# Side-chain replacements in a nanobody against a Nocardia DUF4258 protein

The surface this nanobody covers is a patch of β-strands, with an adjoining loop and helix end, on a DUF4258 domain-containing protein from Nocardia. All structures and outcomes here are computed, so each change in binding is a prediction rather than a measurement.

Target sequence: MGRGGDGPPGTKVGPAATDADREALIHELQQAGVKFDPDKLVRIGRNADGKIIFLEQGNPRAGLQHVLSHANDFANKGIPENEIADVVMKAVTQGERVGVSGRDRPIYQIMHNGTLIRVAVTVGSNGFIVGANPVS

Starting nanobody: EVQLVESGGGLVQAGGSLRLSCAASGFTVSSRFMYWYRQAPGKEREWVAAIDRGGNTAYADSVKGRFTISRDNSKNTVYLQMNSLKPEDTAVYYCNVRLVFRSGNSKEYWGQGTQVTVSS

The predicted pose of the binder on its target:
Amino acid sequence: MGRGGDGPPGTKVGPAATDADREALIHELQQAGVKFDPDKLVRIGRNADGKIIFLEQGNPRAGLQHVLSHANDFANKGIPENEIADVVMKAVTQGERVGVSGRDRPIYQIMHNGTLIRVAVTVGSNGFIVGANPVS
Amino acid sequence: EVQLVESGGGLVQAGGSLRLSCAASGFTVSSRFMYWYRQAPGKEREWVAAIDRGGNTAYADSVKGRFTISRDNSKNTVYLQMNSLKPEDTAVYYCNVRLVFRSGNSKEYWGQGTQVTVSS
Repeated sequence: MGRGGDGPPGTKVGPAATDADREALIHELQQAGVKFDPDKLVRIGRNADGKIIFLEQGNPRAGLQHVLSHANDFANKGIPENEIADVVMKAVTQGERVGVSGRDRPIYQIMHNGTLIRVAVTVGSNGFIVGANPVS
Repeated sequence: EVQLVESGGGLVQAGGSLRLSCAASGFTVSSRFMYWYRQAPGKEREWVAAIDRGGNTAYADSVKGRFTISRDNSKNTVYLQMNSLKPEDTAVYYCNVRLVFRSGNSKEYWGQGTQVTVSS
């Protein structure tokens, strides 16, 4: 019987829920030698495989700034801009893998505001969220 | 072997209630998203309700406020409580799960369904 959330800080599946969880995940990421800027970190979490996934503010081609280039697409699915980062993190950490968009973009299904939403998310090998867009 | 067995369907008058059960074997219901779908004669199968691994729930608009999905992990069973039933709810109700294997492949499993008939 696998129940998430029962382990020490930093071992829970899902987006970091407390400052302690966040700091533990940051520490683990730094110990693994992953390059990132803690001051620009928007969200961090752990997926079902135990991998740390994180979203930085980024730039036009990667990270939150790139994800927000799809803000109109998210809004058309009922996801306002201020919820996009949380939706993307929930998708890659707690979502159900339901398919692939294009050649190799995983599609995750999540529950958001009482309904099902699908999001394609590209994650780099180091756990960095490159991009995300809603899909049908 | 993965199996899903639905039960609890039947004939009920409009305004009535039924509770459907989906007994699962071959996997643990709390470790997966679990779904209810339904299919009325001559119509496409449609999603009704879902419960995620954390126990959060989602519903189709047509059933919100009337149907409740839940689970009992000790019995490895998922339920659909259907209240304020309408003739439009008449359908075969199916339990569904998607399992992802270590190979990365996934497979959907469906029960045989249980008939719900709502008379006016």

Numbering is sequential along each chain and follows no antibody scheme. At the start, the binder's CDR1 lies over target G95, E96 and Q109, while CDR2 reaches target Q94, G95, M111, G114 and T115. Binder framework residue W47 rests on target L116, and CDR3 meets target E96 and V98. Each mutant is made from, and compared with, the working design, meaning the best so far.

## 1. F33->Y

Binder F33, in CDR1, lies against target G95 and E96, and F33->Y adds a hydroxyl to its ring. The replacement is expected to hurt badly and is discarded. The mutant cannot be placed reliably on the target. The site may lack room or a hydrogen-bond partner for the hydroxyl.

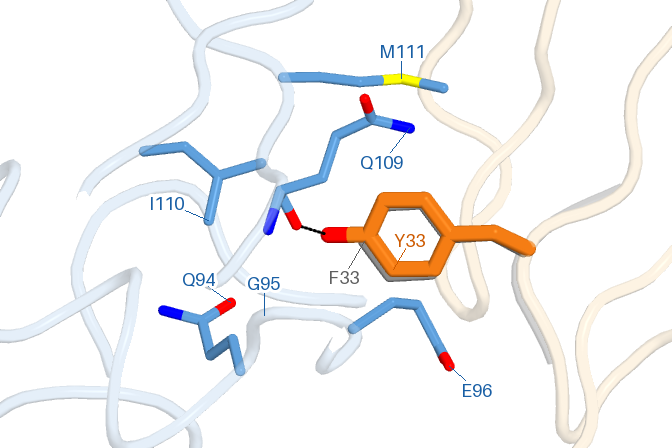
F33->Y is shown near target G95, E96 and Q109, with the old side chain gray, the new one orange and target residues blue. In every panel, a dashed line is a polar contact in that particular model; a bond that most other predictions lack is treated as absent in the text.

## 2. F33->M and Y59->S

F33->M puts a flexible chain in place of the ring over target G95 and E96. Y59->S shortens a CDR2 residue whose backbone hydrogen-bonds to that of target G114. Together they are expected to hurt severely, and neither is kept. No dependable binding arrangement emerges. Losing the flat ring at 33 could be responsible, but the replacements cannot be separated.

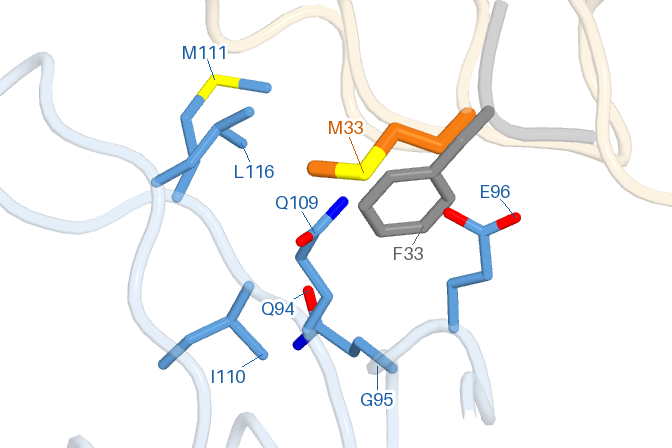
F33->M is shown with target G95, E96, Q109 and M111.

## 3. Y35->N and N56->E

Binder Y35, in CDR1, rests on target E96 and hydrogen-bonds to both it and Q109, while N56 in CDR2 grazes target M111. The mutant carries Y35->N and N56->E. A large loss is expected, so the working design stands. The modelled complex is uncertain. Asparagine is probably too short to reach tyrosine's partners, though the added negative charge at 56 may also matter.

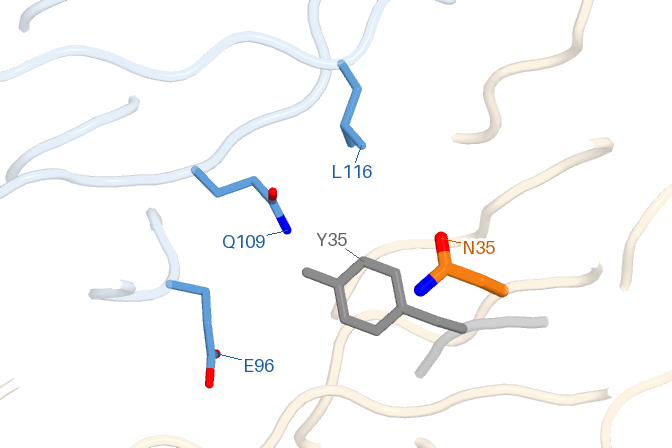
Y35->N appears beside target E96, Q109 and L116.

## 4. R98->I

R98->I changes a CDR3 arginine that lies along target E96 and V98. This is expected to hurt greatly, and arginine stays. The mutant has no trustworthy placement. A short, branched hydrocarbon likely suits the acidic E96 less well than a long chain with a positive tip.

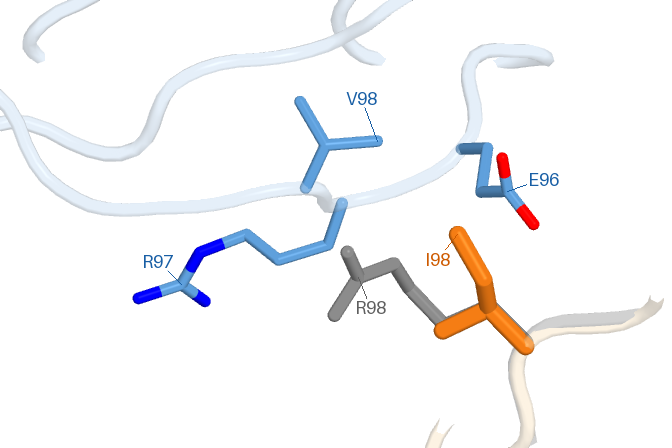
R98->I is overlaid on the earlier design's pose, near target E96, R97 and V98.

## 5. R32->K

Binder R32, in CDR1, makes no lasting contact with the target, and R32->K preserves its charge. The replacement is expected to help, and it enters the working design. Lysine makes no lasting contact either, so the interface contacts do not explain the gain.

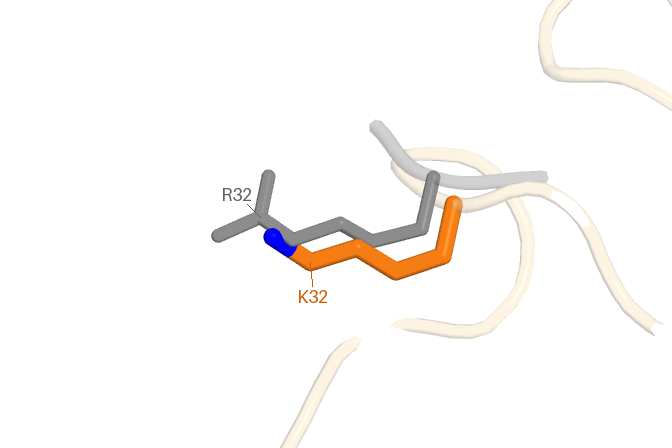
R32->K is shown with no target residue near enough to draw.

## 6. A58->S

Binder A58, in CDR2, sits against target M111, G114 and T115. A58->S gives it a hydroxyl. The model expects this to hurt heavily, and it is dropped. No convincing complex forms. A polar group next to the methionine may give up its water without finding a partner in return.

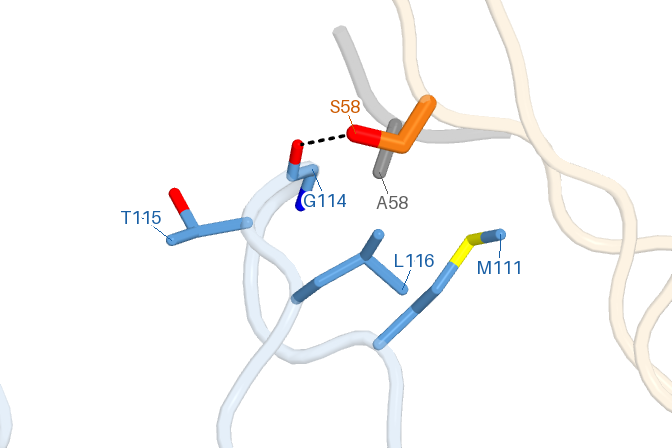
A58->S is drawn with target M111, G114, T115 and L116.

## 7. Y35->Q and I51->S

In the working design, binder Y35 bonds to target E96 and Q109 and also touches L116, while I51 in CDR2 brushes target M111. Y35->Q with I51->S is expected to hurt substantially, and both are rejected. The binder's position becomes uncertain. Glutamine lacks the ring's broad surface, and serine at 51 may loosen the nanobody's own core. Either could account for the loss.

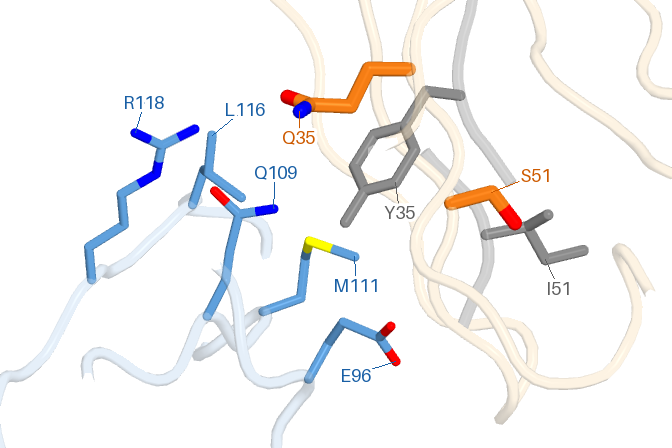
Y35->Q and I51->S are shown with target E96, Q109, M111 and L116.

## 8. G104->N and S106->V

G104->N and S106->V alter CDR3 positions that have no persistent contact with the target. The pair is expected to help, and both join K32 in the working design.

Binder V106 now rests against target R97, and N104 lightly contacts target R97 and V100. Elsewhere, binder R98 gains a salt bridge to target E96, while the backbone bond from binder Y59 to target G114 disappears. Valine can cover the hydrocarbon stem of an arginine, so the gain plausibly comes from CDR3 settling further along this strand. Neither replacement can be credited alone.

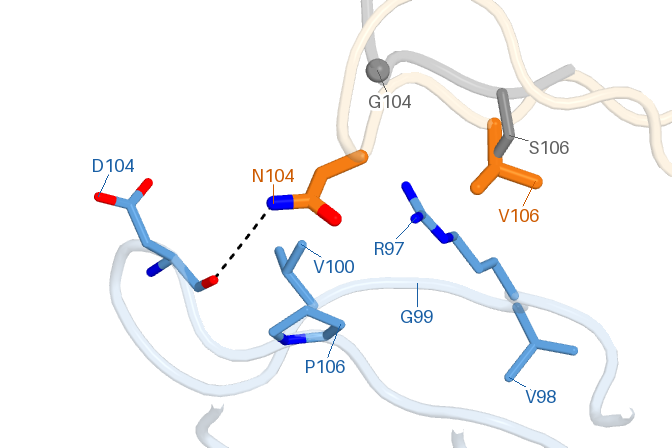
G104->N and S106->V are shown near target R97, V98 and V100, with the old binder overlaid on the new pose.

## 9. G54->A and R98->M

Binder G54, in CDR2, has no regular target contact. Binder R98 lies on target E96 and V98, forms the salt bridge with E96, and sits near the like-charged target R118. Combining G54->A with R98->M is expected to hurt sharply, and neither is retained.

A54 stays clear of the target, and M98 keeps only the contact with target V98. Binder Y35 shifts its packing from target E96 to L116, and F33 gains a backbone hydrogen bond to target E96. As with isoleucine at 98, losing the positive group beside E96 is a likely cause, although A54 may contribute.

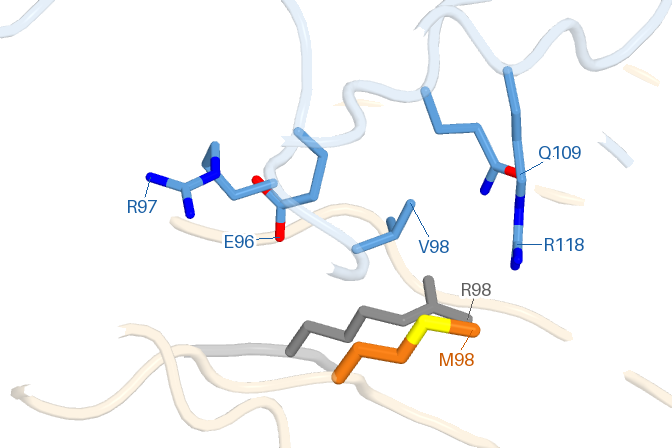
R98->M appears with target E96, V98 and R118.

## 10. Y35->K

Y35->K puts a positive side chain where the binder's tyrosine bonds to target E96 and Q109. It is expected to hurt, and tyrosine is kept.

K35 forms a salt bridge with target E96 but has no bond to Q109. Binder F33 leaves target G95 for Q109, M111 and L116, and binder R53 loses its bond to the target G95 backbone. Pairing charges apparently makes up only in part for the ring and the arrangement it supports.

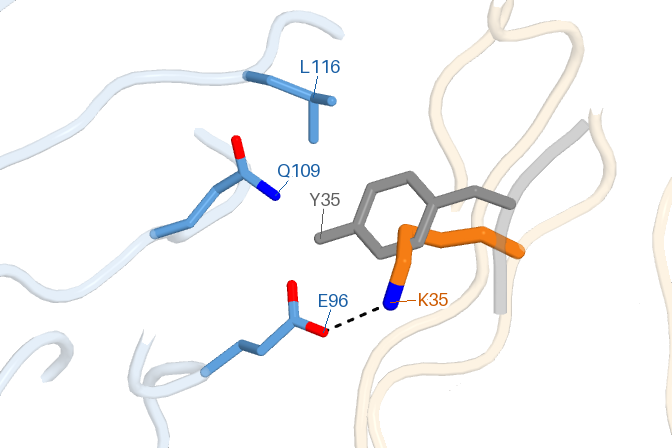
Y35->K is drawn beside target E96, Q109 and L116.

## 11. N104->L

N104->L makes a CDR3 residue nonpolar where it skims target R97 and V100. Little change in binding is expected, and the working design keeps asparagine. L104 settles against target V100, but this hydrophobic contact brings no clear benefit, perhaps because it lies at the exposed rim.

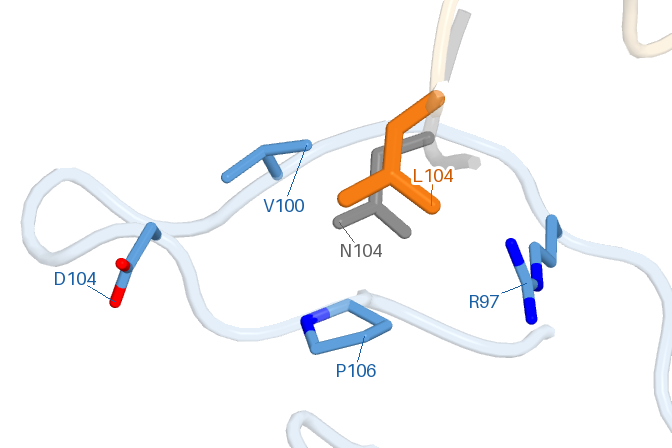
N104->L is shown with target R97, V100, D104 and P106.

## 12. Y35->D

Y35->D replaces the binder's partner for target E96 and Q109 with a short acid. The expectation is that it hurts severely, so it is set aside. The complex is no longer well defined. Aspartate lacks tyrosine's reach and ring, and it would probably repel E96.

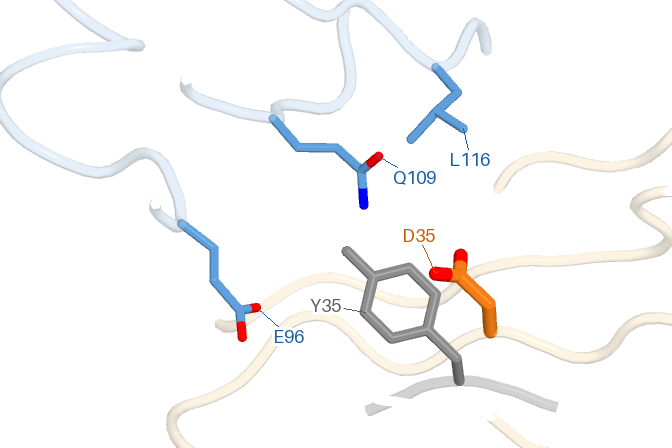
Y35->D appears near target E96, Q109 and L116.

## 13. A58->Y and S103->L

Binder A58 now touches target M111, G114, T115 and L116, whereas S103 in CDR3 has no stable contact. The mutant combines A58->Y and S103->L. It is expected to hurt a great deal and goes no further. No reliable pose is found. Tyrosine may be too bulky or too polar at its tip for this site, but an effect of L103 cannot be excluded.

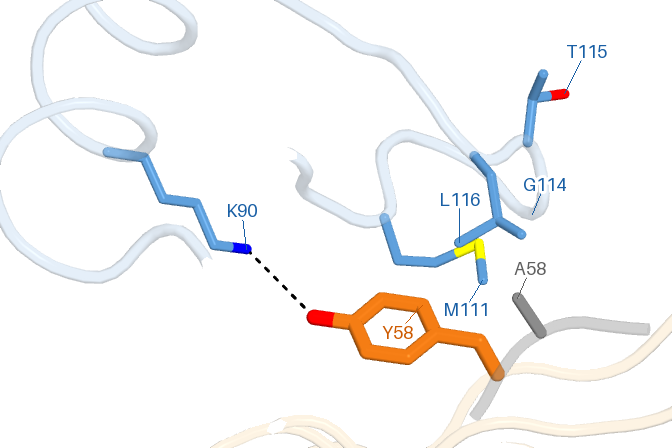
A58->Y is drawn with target M111, G114, T115 and L116.

## 14. R53->Y

Binder R53, in CDR2, hydrogen-bonds to the backbone of target Q94 and G95, at the end of a helix. R53->Y is expected to hurt, leaving the working design unchanged.

Y53 lies against target R3 and Q94 and keeps the Q94 backbone bond, while binder F33 gains contact with target M111. The bond to G95 is lost. Arginine's several hydrogen-bond donors probably serve these backbone carbonyls better than a single hydroxyl does.

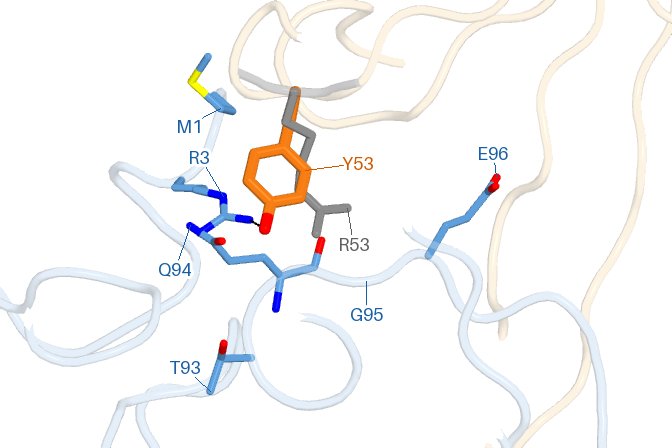
R53->Y is shown with target R3, Q94 and G95.

## 15. R53->E

R53->E reverses the charge of the binder residue that bonds to the target Q94 and G95 backbone. This mutant is expected to hurt markedly and is abandoned. Its placement on the target is unresolved. Glutamate cannot donate hydrogen bonds to carbonyls, and nearby target E96 may repel it.

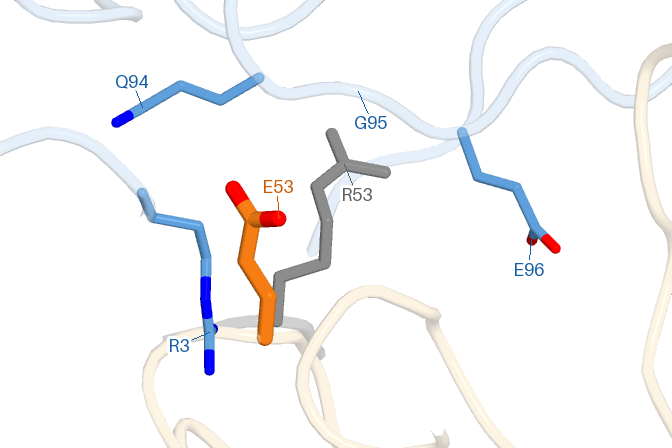
R53->E is overlaid on the earlier design's pose, near target Q94, G95 and E96.

## 16. A58->L

A58->L enlarges the binder side chain facing target M111, G114, T115 and L116. Leucine is expected to help, and it is carried forward. It touches the same target residues, presumably covering their nonpolar surface more fully. That reading fits the losses with polar serine and, less directly, with the larger tyrosine.

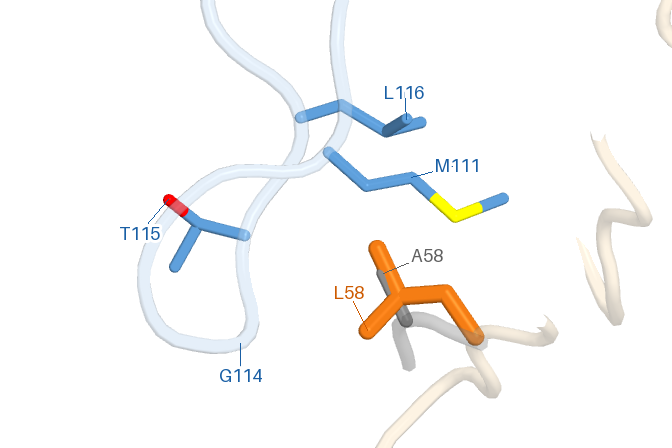
A58->L appears against target M111, G114, T115 and L116.

## 17. Y35->V

Y35->V puts a small nonpolar residue in place of the binder tyrosine bonded to target E96 and Q109. It is expected to hurt strongly and is not adopted.

V35 makes no sustained target contact. Binder F33 moves from target G95 to Q109 and I110, gaining a backbone bond to target E96. Binder R53 loses its bond to target Q94, and binder R98 no longer lies against target E96. Tyrosine thus seems to hold its neighbours in register as well.

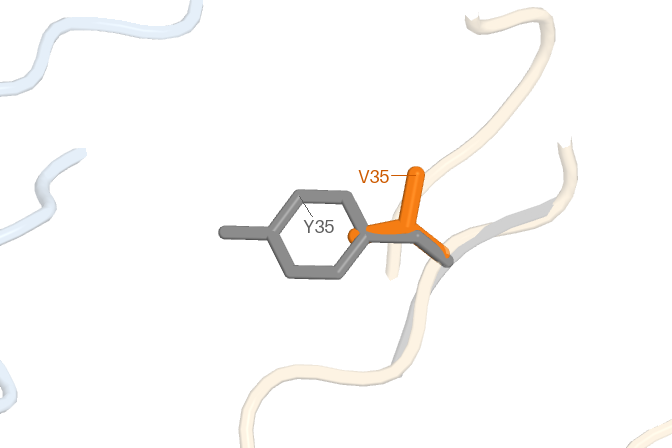
Y35->V is shown with the old binder overlaid on the new pose and no target residue near enough to draw.

## 18. F101->L

F101->L trims a CDR3 side chain that has no consistent contact with the target. It is expected to make no real difference, and phenylalanine remains. Leucine also stays off the target, which fits the neutral result.

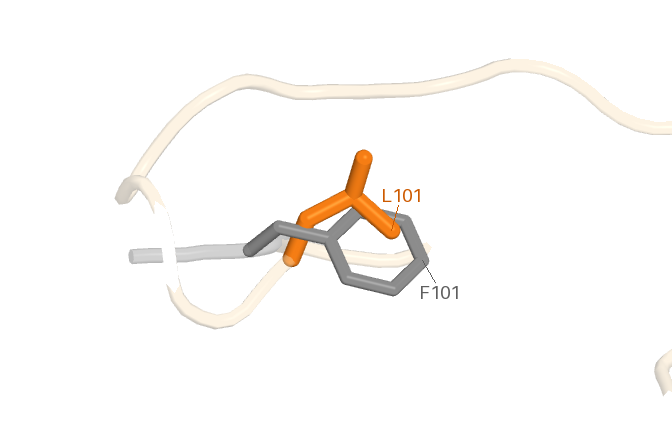
F101->L is shown with no target residue within drawing range.

## The final design and what the target favors

The best design is mutant 16, which carries R32->K, A58->L, G104->N and S106->V. It is predicted to bind far better than the start, with a confidently modelled interface.

Final nanobody: EVQLVESGGGLVQAGGSLRLSCAASGFTVSSKFMYWYRQAPGKEREWVAAIDRGGNTLYADSVKGRFTISRDNSKNTVYLQMNSLKPEDTAVYYCNVRLVFRSNNVKEYWGQGTQVTVSS

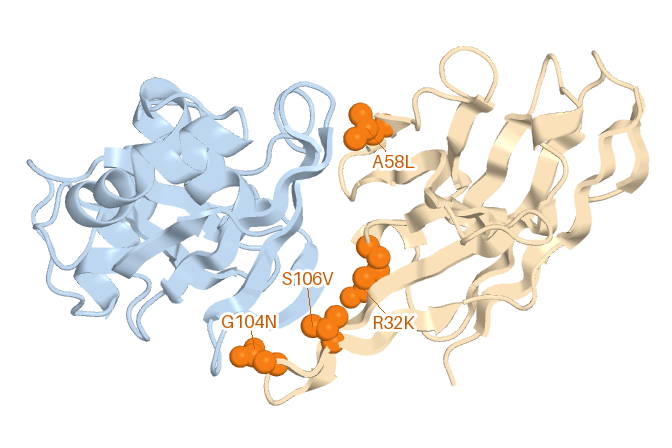
The whole final complex has the target in pale blue, the binder in pale orange and the side chains that differ from the start as orange spheres.

The predictions favor a binder built around target E96. That means phenylalanine at 33 over target G95 and E96, tyrosine at 35 bonding to target E96 and Q109, and arginine at 98 pairing with E96. Arginine is also preferred at binder 53, where it donates hydrogen bonds to the target Q94 and G95 backbone.

The patch around target M111 and L116 favors a medium-sized aliphatic residue, leucine, at binder 58, alongside the untested W47 and D52. In the final model, binder V100 and V106 cover target R97 and N104 hydrogen-bonds to it, although leucine scores about as well at 104 in the one comparison made. Lysine is favored at binder 32, for reasons the contacts do not reveal.

The predictions argue against adding a hydroxyl at binder 33 or 58, placing an acid at 35 or 53, and making 98 nonpolar. They also disfavor giving up the ring at 35, even in exchange for a salt bridge.